Target, the bacterial MmcQ protein: MDKTALFTWLDQRFSTKPEYLFKKHPEYAVFRHLKNKKWYALYMEVYPSVFNIDKQETWPILNVKLNPELIELLRLQPGYYPAYHMNKNYWLSIHLTAITLEELIPLIEESYYLTMEKRKK

Starting binder, a nanobody (numbered sequentially, not by an antibody scheme): ELQLVESGGGLVQAGGSLTVSCAASGFTSRILMSGWSRQAPGKERELVAAIVGETLPLYADTVKGRFTISRDNAKNTLYLQMNSLKPEDTAMYYCAKTVYDDGSSQRYWGQGTQVTVSG

Structure prediction before any mutation:
Amino acid sequence: MDKTALFTWLDQRFSTKPEYLFKKHPEYAVFRHLKNKKWYALYMEVYPSVFNIDKQETWPILNVKLNPELIELLRLQPGYYPAYHMNKNYWLSIHLTAITLEELIPLIEESYYLTMEKRKK
Amino acid sequence: ELQLVESGGGLVQAGGSLTVSCAASGFTSRILMSGWSRQAPGKERELVAAIVGETLPLYADTVKGRFTISRDNAKNTLYLQMNSLKPEDTAMYYCAKTVYDDGSSQRYWGQGTQVTVSG
């Protein structure tokens, strides 16, 4: 999944722009709800050594919040890893190069709705 | 009222096939996930197959290649086709849906249908 295509899709689908909140990692992008400010996705570029994989180039990673039972199933499949930087019980790291947009969309949408508050005001 | 009603369980010989169904009624909220969990005597309930959103099927390794989850939106029915059944597949099979309802998600369960694999 290409970074530019992903960010364009998130803007079109959820009207969310990337927020660059990390001084030491200016490429990290937070996607959060407009109303409650909760994060539903975190884009990172990380060395795969954080997943105990010996590769010398960074991977584009998207963290999403998922139901714990789904995390348990997904982490058994290529391209899915225990969350880096976030609570591993509720978040999952997705290697964007290994996963198609068709596979990714339902997972981002689950994360979005799991983090969305019930009522305005 | 929200209801999930499983059907299609029964006794089947090892190597056989069975389809279980889950009819849903009263669900008007966004469905985040629909799935099948099973519980054998003395074991914890385990998720064996799910559809995330509308399109993404996932399977536990123990059933991958043998089980197929599907649905018919017109009938509001979720299916699990189980092929190459083994005695270790013997369990009560529960349908579940996770829905988003005005700022929170909730999970609903059916009462289950028994699948018994002999031989």
């Amino acid at each position: 999944m290409d970074k530019t295509a992903l960010f364009t899709w998130l803007d079109q689908r959820f009207s969310t722009k990337p927020e660059y909140l990390f001084k030491k990692h200016p490429e990290y992008a937070v996607f959060r709800h407009l109303k409650n400010k909760k994060w539903y996705a975190l884009y990172m570029e990380v060395y795969p050594s954080v997943f105990n994989i010996d590769k010398q180039e960074t991977w584009p990673i998207l963290n999403v919040k998922l139901n714990p039972e789904l995390i348990e199933l997904l982490r058994l499949q290529p391209g899915y890893y225990p969350a880096y930087h976030m609570n591993k019980n509720y978040w999952l790291s997705i290697h964007l190069t290994a996963i198609t947009l068709e596979e990714l969309i339902p997972l981002i949408e689950e994360s979005y709705y799991l983090t969305m508050e019930k009522r305005k005001k | 009222e929200l209801q999930l009603v499983e059907s299609g369980g029964g006794l089947v010989q090892a190597g056989g096939s069975l389809t279980v169904s889950c009819a849903a009624s009263g669900f008007t909220s966004r469905i985040l996930m629909s799935g099948w969990s099973r519980q054998a005597p003395g074991k914890e309930r385990e998720l064996v197959a799910a559809i995330v959103g509308e399109t993404l099927p996932l399977y536990a390794d123990t059933v991958k290649g043998r089980f197929t989850i599907s649905r018919d939106n017109a009938k509001n029915t979720l299916y699990l086709q189980m092929n190459s059944l083994k005695p270790e597949d013997t369990a009560m099979y529960y349908c579940a849906k996770t829905v988003y309802d005005d700022g929170s998600s909730q999970r609903y369960w059916g009462q289950g249908t028994q699948v018994t694999v002999s031989g």

All structures and binding effects here are computed predictions, so experiments might show something different.

## Trial 1: Arg107Ser

Is predicted binding to the target lower or higher after the binder replacement Arg107Ser?

Result: Neither; essentially the same. In the binder's CDR3 loop, Arg107 forms a salt bridge with target Glu69, while serine finds no lasting partner. Binder Met33 also leaves target Leu70, and the backbone of binder Tyr59 gains a hydrogen bond to target Gln77. The salt bridge seems dispensable here. The starting design remains the running best.

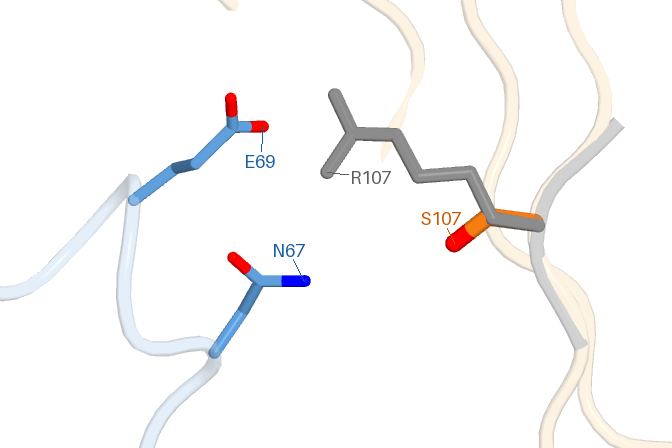
Arg107Ser near target Asn67 and Glu69, with the old side chain gray, the new one orange and target residues blue. In every panel, a dashed line is a polar contact in that particular model; only those that persist from model to model count as bonds in the text.

## Trial 2: Leu56Phe and Tyr100Lys

With Leu56Phe and Tyr100Lys, is the binder expected to hold the target more firmly?

Result: No, less firmly. In CDR2, Leu56 lies against target Glu103, Pro106 and Leu107, but phenylalanine keeps only Glu103. In CDR3, lysine retains Tyr100's contact with target Tyr113 but loses its packing and hydrogen bond with target Met116. Other contacts shift too, and this trial cannot divide the blame. Neither replacement is kept.

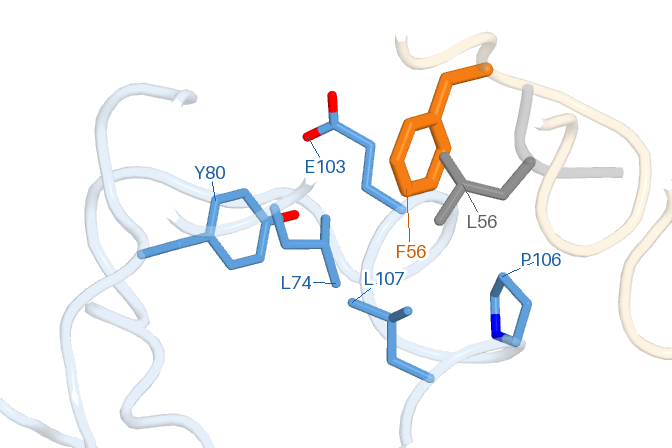
Leu56Phe with target Leu74, Tyr80, Glu103, Pro106 and Leu107.

## Trial 3: Ser105Asp

For predicted binding, does Ser105Asp help, hurt or stay neutral?

Result: It hurts. Either residue at this CDR3 position only grazes target Leu114, and binder Lys64 gains a hydrogen bond to target Gln77, so the contacts do not explain the decline. A charge beside a hydrophobic side chain may be unfavorable. Ser105 stays.

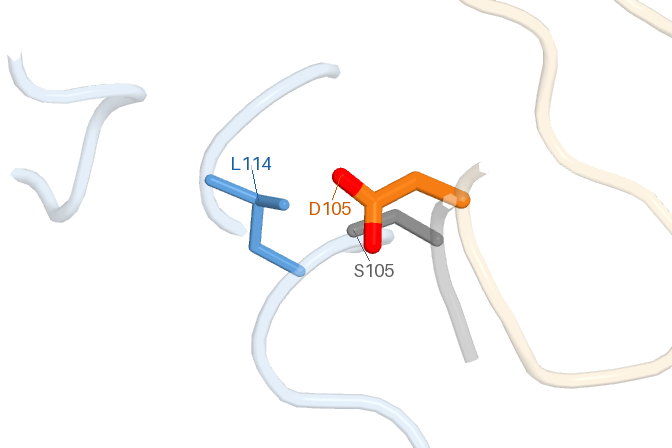
Ser105Asp beside target Leu114.

## Trial 4: Arg30Lys and Asp102Ile

Is computed binding lower or higher after Arg30Lys and Asp102Ile?

Result: Lower. Arg30 in CDR1 rests against target Tyr113 and hydrogen-bonds to it, whereas lysine merely brushes target Ile105 and Glu109. In CDR3, isoleucine loses Asp102's contact with target Lys118, and neighboring Gly103 loses its backbone hydrogen bond to that lysine. Loosening either loop could be responsible, and both replacements are dropped.

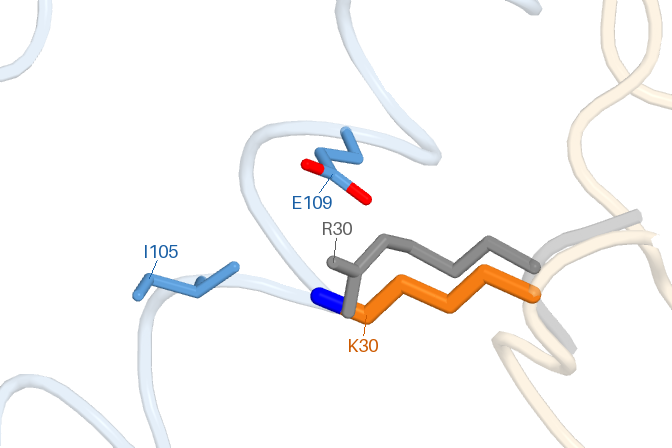
Arg30Lys near target Ile105 and Glu109, with the old binder overlaid on the new pose.

## Trial 5: Leu56Phe

Given Leu56Phe alone, is the binder predicted to grip more firmly?

Result: No, less firmly. Phenylalanine again keeps target Glu103 while losing Pro106 and Leu107, and binder Arg30 loses its hydrogen bond to target Tyr113. Branched leucine probably fits this helical surface better than a broad, flat ring does. Leu56 stays.

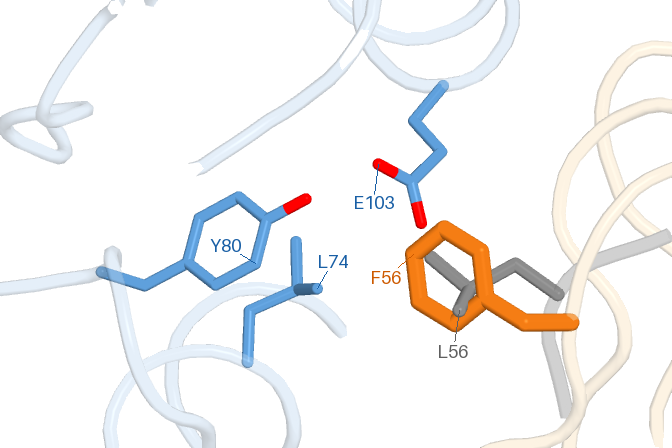
Leu56Phe near target Leu74, Tyr80 and Glu103, with the old binder overlaid on the new pose.

## Trial 6: Tyr100Phe

How does Tyr100Phe rate for modelled binding: helpful, harmful or neutral?

Result: Helpful. The CDR3 ring still lies against target Tyr113 and Met116, although removing the hydroxyl ends a hydrogen bond to the Met116 backbone. Ring packing appears to matter more than that bond, but the contacts do not explain the gain itself. Phe100 enters the running best.

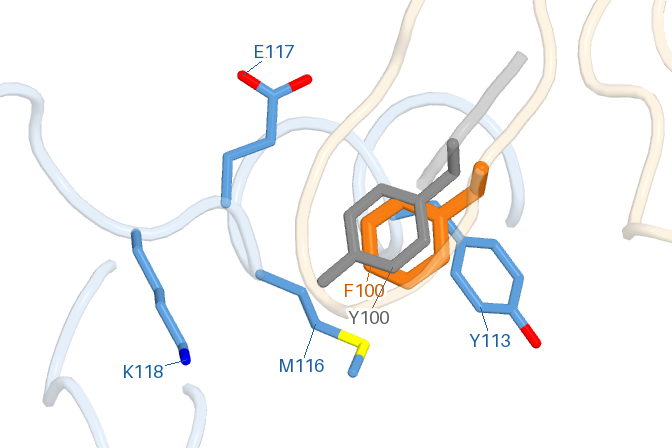
Tyr100Phe with target Tyr113, Met116, Glu117 and Lys118.

## Trial 7: Leu58Phe

Does predicted binding fall or rise after Leu58Phe?

Result: Neither; it is about the same. The larger CDR2 side chain keeps target Leu74 and reaches target Leu107, which binder Leu56 gives up. Among other shifts, binder Ser37 gains a hydrogen bond to target Glu69, while binder Ser105 stops bonding to target Glu117. Gains and losses may cancel, and the replacement is not kept.

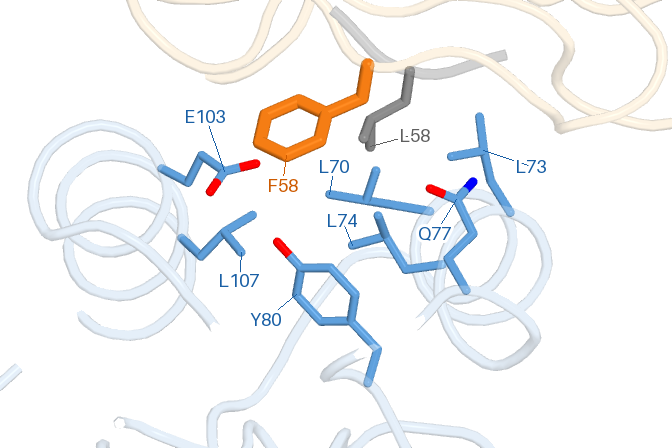
Leu58Phe among target Leu70, Leu73, Leu74, Tyr80 and Leu107.

## Trial 8: Pro57Ile

With Pro57Ile, is the binder expected to hold on more firmly?

Result: Yes, more firmly. Neither residue at this CDR2 position makes lasting contact with the target. The gains lie in the binder's framework: Ser37 hydrogen-bonds to target Glu69, Arg45 forms a salt bridge with it, and Leu47 meets target Leu70. Binder Ser105 loses its bonds to target Glu117. The effect seems indirect, perhaps because removing proline's backbone constraint lets the binder settle differently. Ile57 joins the running best.

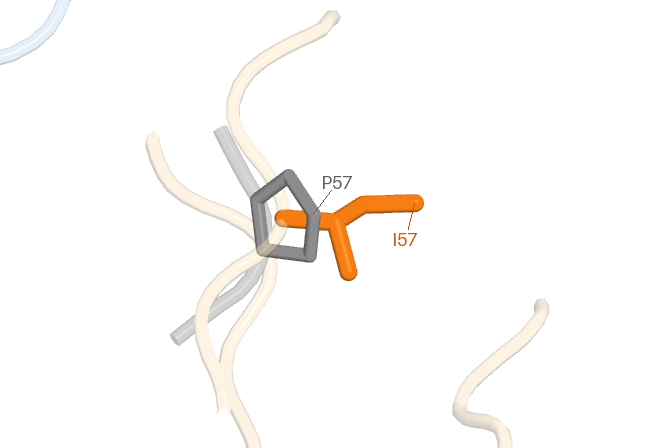
Pro57Ile, with no target residue near enough to draw.

## Trial 9: Leu58Asn

Does Leu58Asn help predicted binding, hurt it or leave it alone?

Result: It hurts. Asparagine keeps leucine's contact with target Leu74 and adds Leu73, while binder Met33 reaches target Asn67. Proximity does not guarantee suitable chemistry: the polar amide probably gives up water without finding hydrogen-bond partners among the leucine side chains. The running best is unchanged.

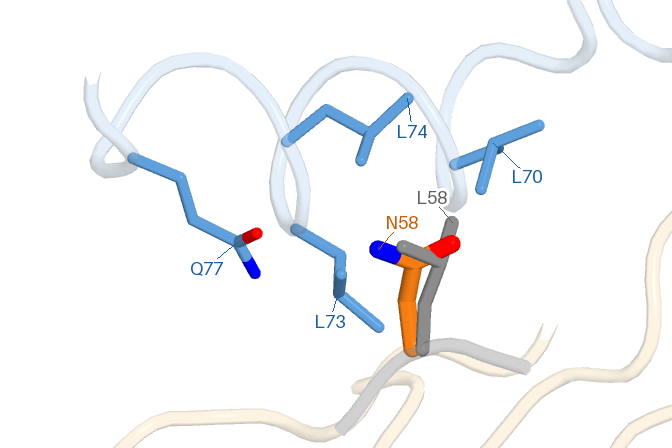
Leu58Asn with target Leu70, Leu73, Leu74 and Gln77.

## Trial 10: Ser104Val

Is modelled binding lower or higher after Ser104Val?

Result: Neither; essentially unchanged. Ser104 in CDR3 leans on target Lys118, while valine has no persistent partner. That contact apparently contributes little, and the running best keeps serine.

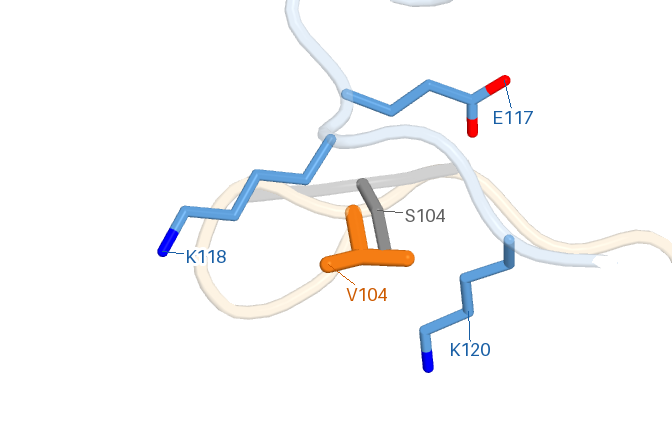
Ser104Val near target Glu117, Lys118 and Lys120.

## Trial 11: Leu32Tyr and Phe100Met

Do Leu32Tyr and Phe100Met give the binder a firmer predicted hold?

Result: No, a far weaker one. Leu32 in CDR1 sits against target Tyr113, whereas tyrosine meets target Pro106 and Glu110, hydrogen-bonding to the latter. Methionine in CDR3 keeps target Tyr113 but trades Met116 for Glu110. Binder Arg30 gains a salt bridge to target Glu109 but stops packing against Tyr113, and contacts with target Leu70 and Glu69 also thin out. The new polar links seem a poor exchange for the original packing, though neither replacement is tested alone. Both are dropped.

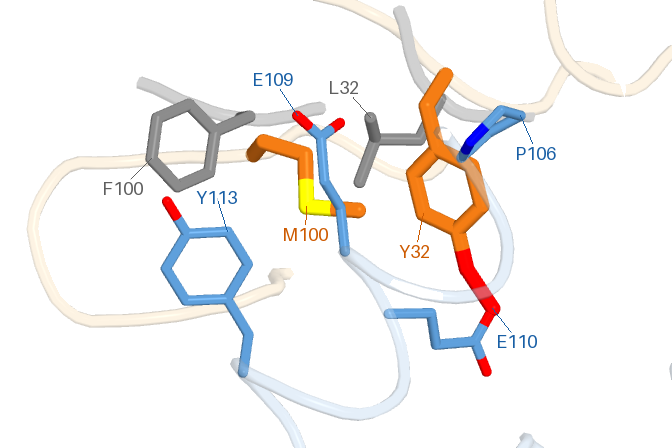
Leu32Tyr and Phe100Met near target Pro106, Glu109, Glu110 and Tyr113, with the old binder overlaid on the new pose.

## Trial 12: Met33Leu and Leu58Phe

Are Met33Leu and Leu58Phe together helpful, harmful or neutral for computed binding?

Result: Helpful. In CDR1, Leu33 keeps methionine's contact with target Leu70 and adds Asn67. In CDR2, Phe58 extends beyond target Leu74 to Leu73 and Tyr80, and binder Val52 reaches target Leu107. Fuller coverage of this hydrophobic surface plausibly explains the gain. Leu58Phe alone is neutral in trial 7, but that design lacks Ile57, so the credit cannot simply go to Met33Leu. Both enter the running best.

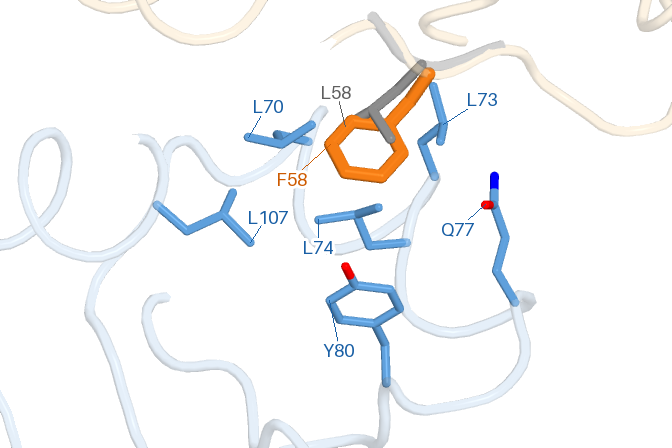
Leu58Phe among target Leu70, Leu73, Leu74, Gln77, Tyr80 and Leu107.

## Trial 13: Ala50Arg

Is predicted binding lower or higher after Ala50Arg?

Result: Far lower. Ala50 in CDR2 lightly touches target Leu70. The arginine variant cannot be placed reliably on the target, so its contacts are unknown. There may be no room for a long, charged side chain beside this hydrophobic patch. Ala50 stays.

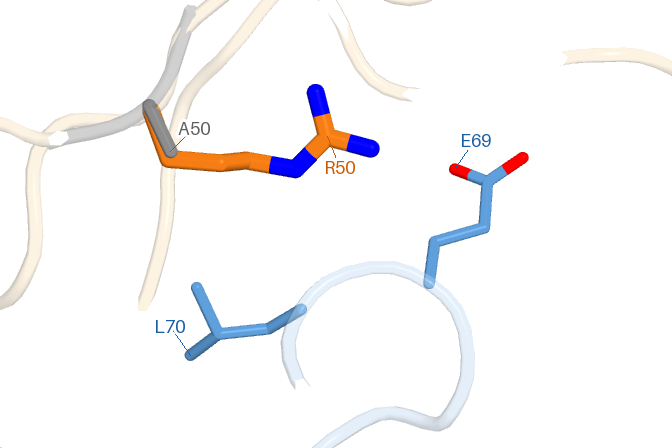
Arginine from Ala50Arg near target Glu69 and Leu70, with the variant overlaid on the earlier design's pose.

## Trial 14: Arg30Leu

With Arg30Leu, is the binder expected to grip more firmly?

Result: No, about as firmly as before. Leucine preserves this CDR1 position's packing against target Tyr113. It loses the hydrogen bond to that tyrosine but also removes a positive charge near target Arg13, and these effects may offset each other. The running best keeps Arg30.

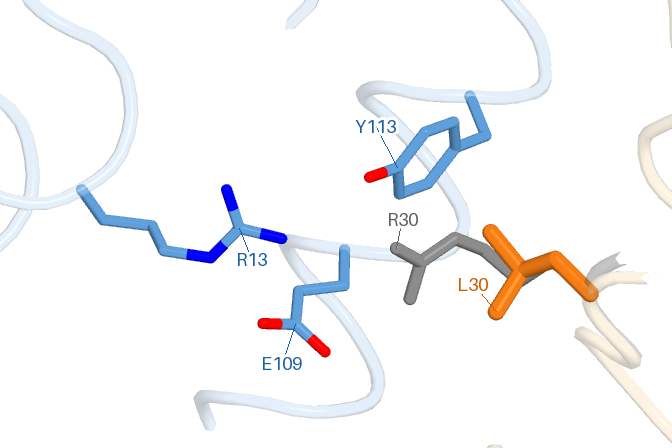
Arg30Leu with target Arg13, Glu109 and Tyr113.

## Trial 15: Phe100Tyr and Gly103Asp

How do Phe100Tyr and Gly103Asp rate for predicted binding: helpful, harmful or neutral?

Result: Neutral. Tyrosine keeps the ring against target Tyr113 and Met116 and restores the hydrogen bond to the Met116 backbone. Further along CDR3, glycine only skims target Met116, Glu117 and Lys118, while aspartate rests against Lys118. Their opposite charges are compatible, though no salt bridge appears between them. Neither replacement is kept.

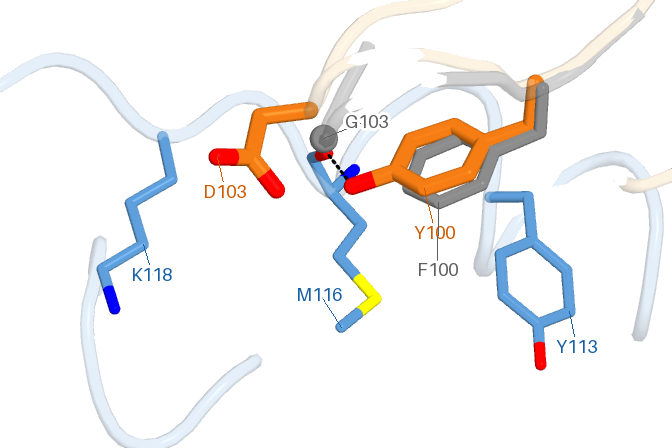
Phe100Tyr and Gly103Asp with target Tyr113, Met116 and Lys118.

## Trial 16: Gly103Gln and Arg107Leu

Does computed binding fall or rise after Gly103Gln and Arg107Leu?

Result: It falls sharply. Glutamine lies against target Lys118, which glycine only skims. Leucine loses Arg107's salt bridge to target Glu69 and most of its contact with target Asn67. Binder Leu33 also leaves Asn67, and binder Val52 leaves target Leu107. Since trial 1 tolerates losing the same salt bridge in an earlier design, that loss cannot be assumed to be the cause. Both CDR3 replacements are dropped.

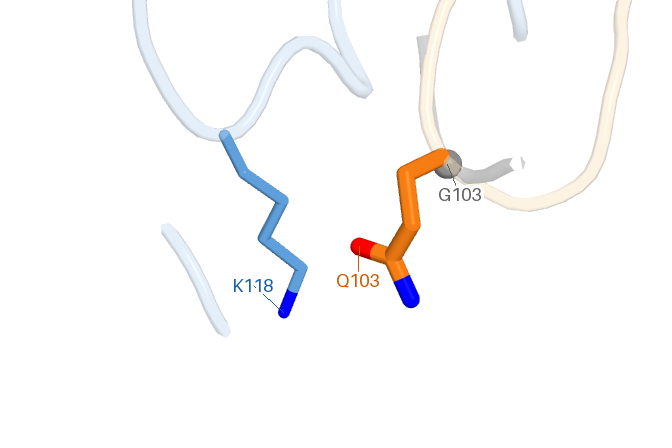
Gly103Gln beside target Lys118.

## Trial 17: Gly103Val

Given Gly103Val, is the binder predicted to hold the target more firmly?

Result: No, far less firmly. Glycine's glancing contacts give way to a hydrogen bond between the backbones of Val103 and target Lys118, which does not explain the drop. Valine branches next to the backbone and may strain a loop shape that glycine and aspartate can both adopt. Gly103 stays.

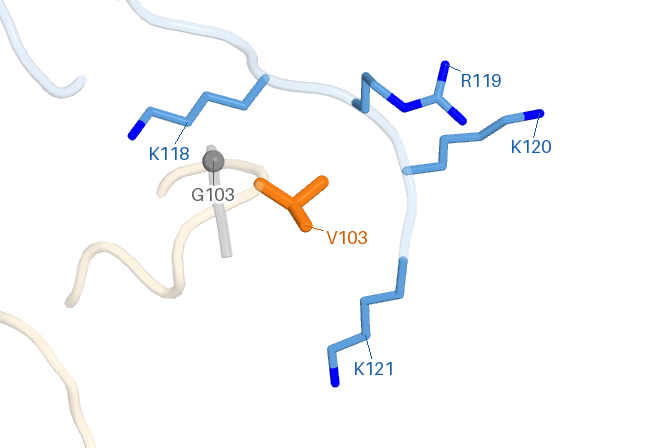
Gly103Val with target Lys118, Arg119, Lys120 and Lys121.

## Trial 18: Arg30Trp and Tyr59Trp

Do Arg30Trp and Tyr59Trp help modelled binding, hurt it or make no difference?

Result: They hurt. Trp30 in CDR1 stays against target Tyr113 without arginine's hydrogen bond, much as the tolerated leucine does. Trp59 in CDR2 keeps tyrosine's backbone hydrogen bond to target Gln77. The contacts leave the decline unexplained, though bulk at either site might contribute. Neither replacement is kept.

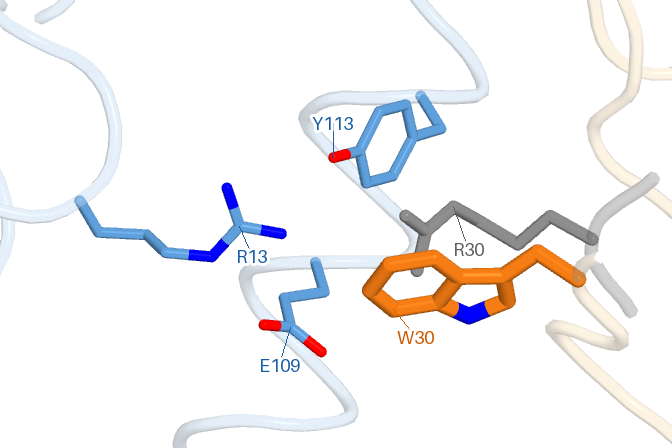
Arg30Trp with target Arg13, Glu109 and Tyr113.

## Trial 19: Phe100Tyr

Is predicted binding lower or higher after Phe100Tyr alone?

Result: Neither; essentially the same. Both rings lie against target Tyr113 and Met116, and tyrosine adds its hydrogen bond to the Met116 backbone. Phenylalanine's advantage in trial 6 does not recur, suggesting that it depends on the rest of the binder. Phe100 stays.

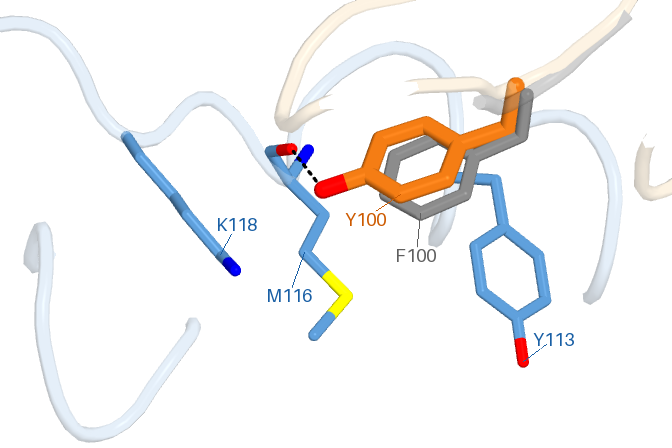
Phe100Tyr with target Tyr113, Met116 and Lys118.

## What this target wants from a binder

The overall best design comes from trial 12 and carries Met33Leu, Pro57Ile, Leu58Phe and Tyr100Phe. Its predicted binding is far better than the starting design's, and its interface is modelled with confidence.

Final sequence: ELQLVESGGGLVQAGGSLTVSCAASGFTSRILLSGWSRQAPGKERELVAAIVGETLIFYADTVKGRFTISRDNAKNTLYLQMNSLKPEDTAMYYCAKTVFDDGSSQRYWGQGTQVTVSG

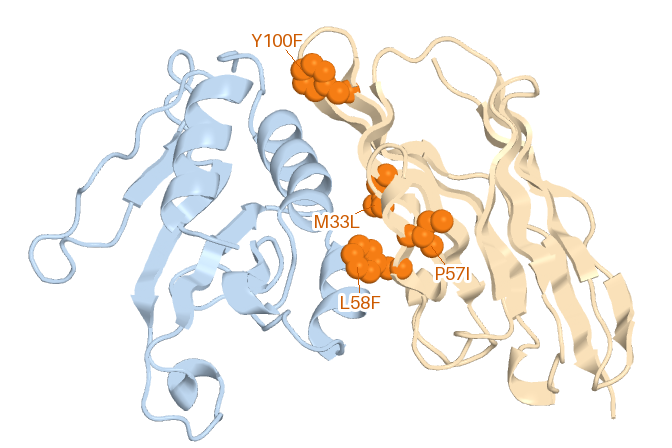
The final complex, with the target pale blue, the binder pale orange and side chains that differ from the start as orange spheres.

The predictions favor well-fitted hydrophobic side chains over the target's helical surface at Leu70, Leu73, Leu74, Pro106 and Leu107. Binder Leu33, Leu47, Val52, Leu56 and Phe58 provide that cover. Shape matters, since leucine outperforms phenylalanine at binder position 56 while either serves at 58. Between them, isoleucine is favored over proline at 57 despite making no lasting contact.

Around target Tyr113, the favored binder has leucine at 32, arginine or leucine at 30, and phenylalanine or tyrosine at 100, whose ring also reaches target Met116. Polar contacts complete the interface: binder Ser37, Arg45 and Arg107 engage target Glu69, the backbone of binder Tyr59 bonds to target Gln77, and binder Asp102 pairs with target Lys118. No trial shows any one of these polar links to be essential.

On the binder, the predictions favor keeping Ala50 and Gly103, and avoiding arginine at 50, asparagine at 58, valine at 103 and aspartate at 105. Lysine or methionine at 100, tyrosine at 32 and glutamine at 103 are also suspect, but are tested only alongside other replacements. Across these trials, an added hydrogen bond or contact is a poor guide to predicted binding unless the side chain also suits its surroundings in shape and polarity.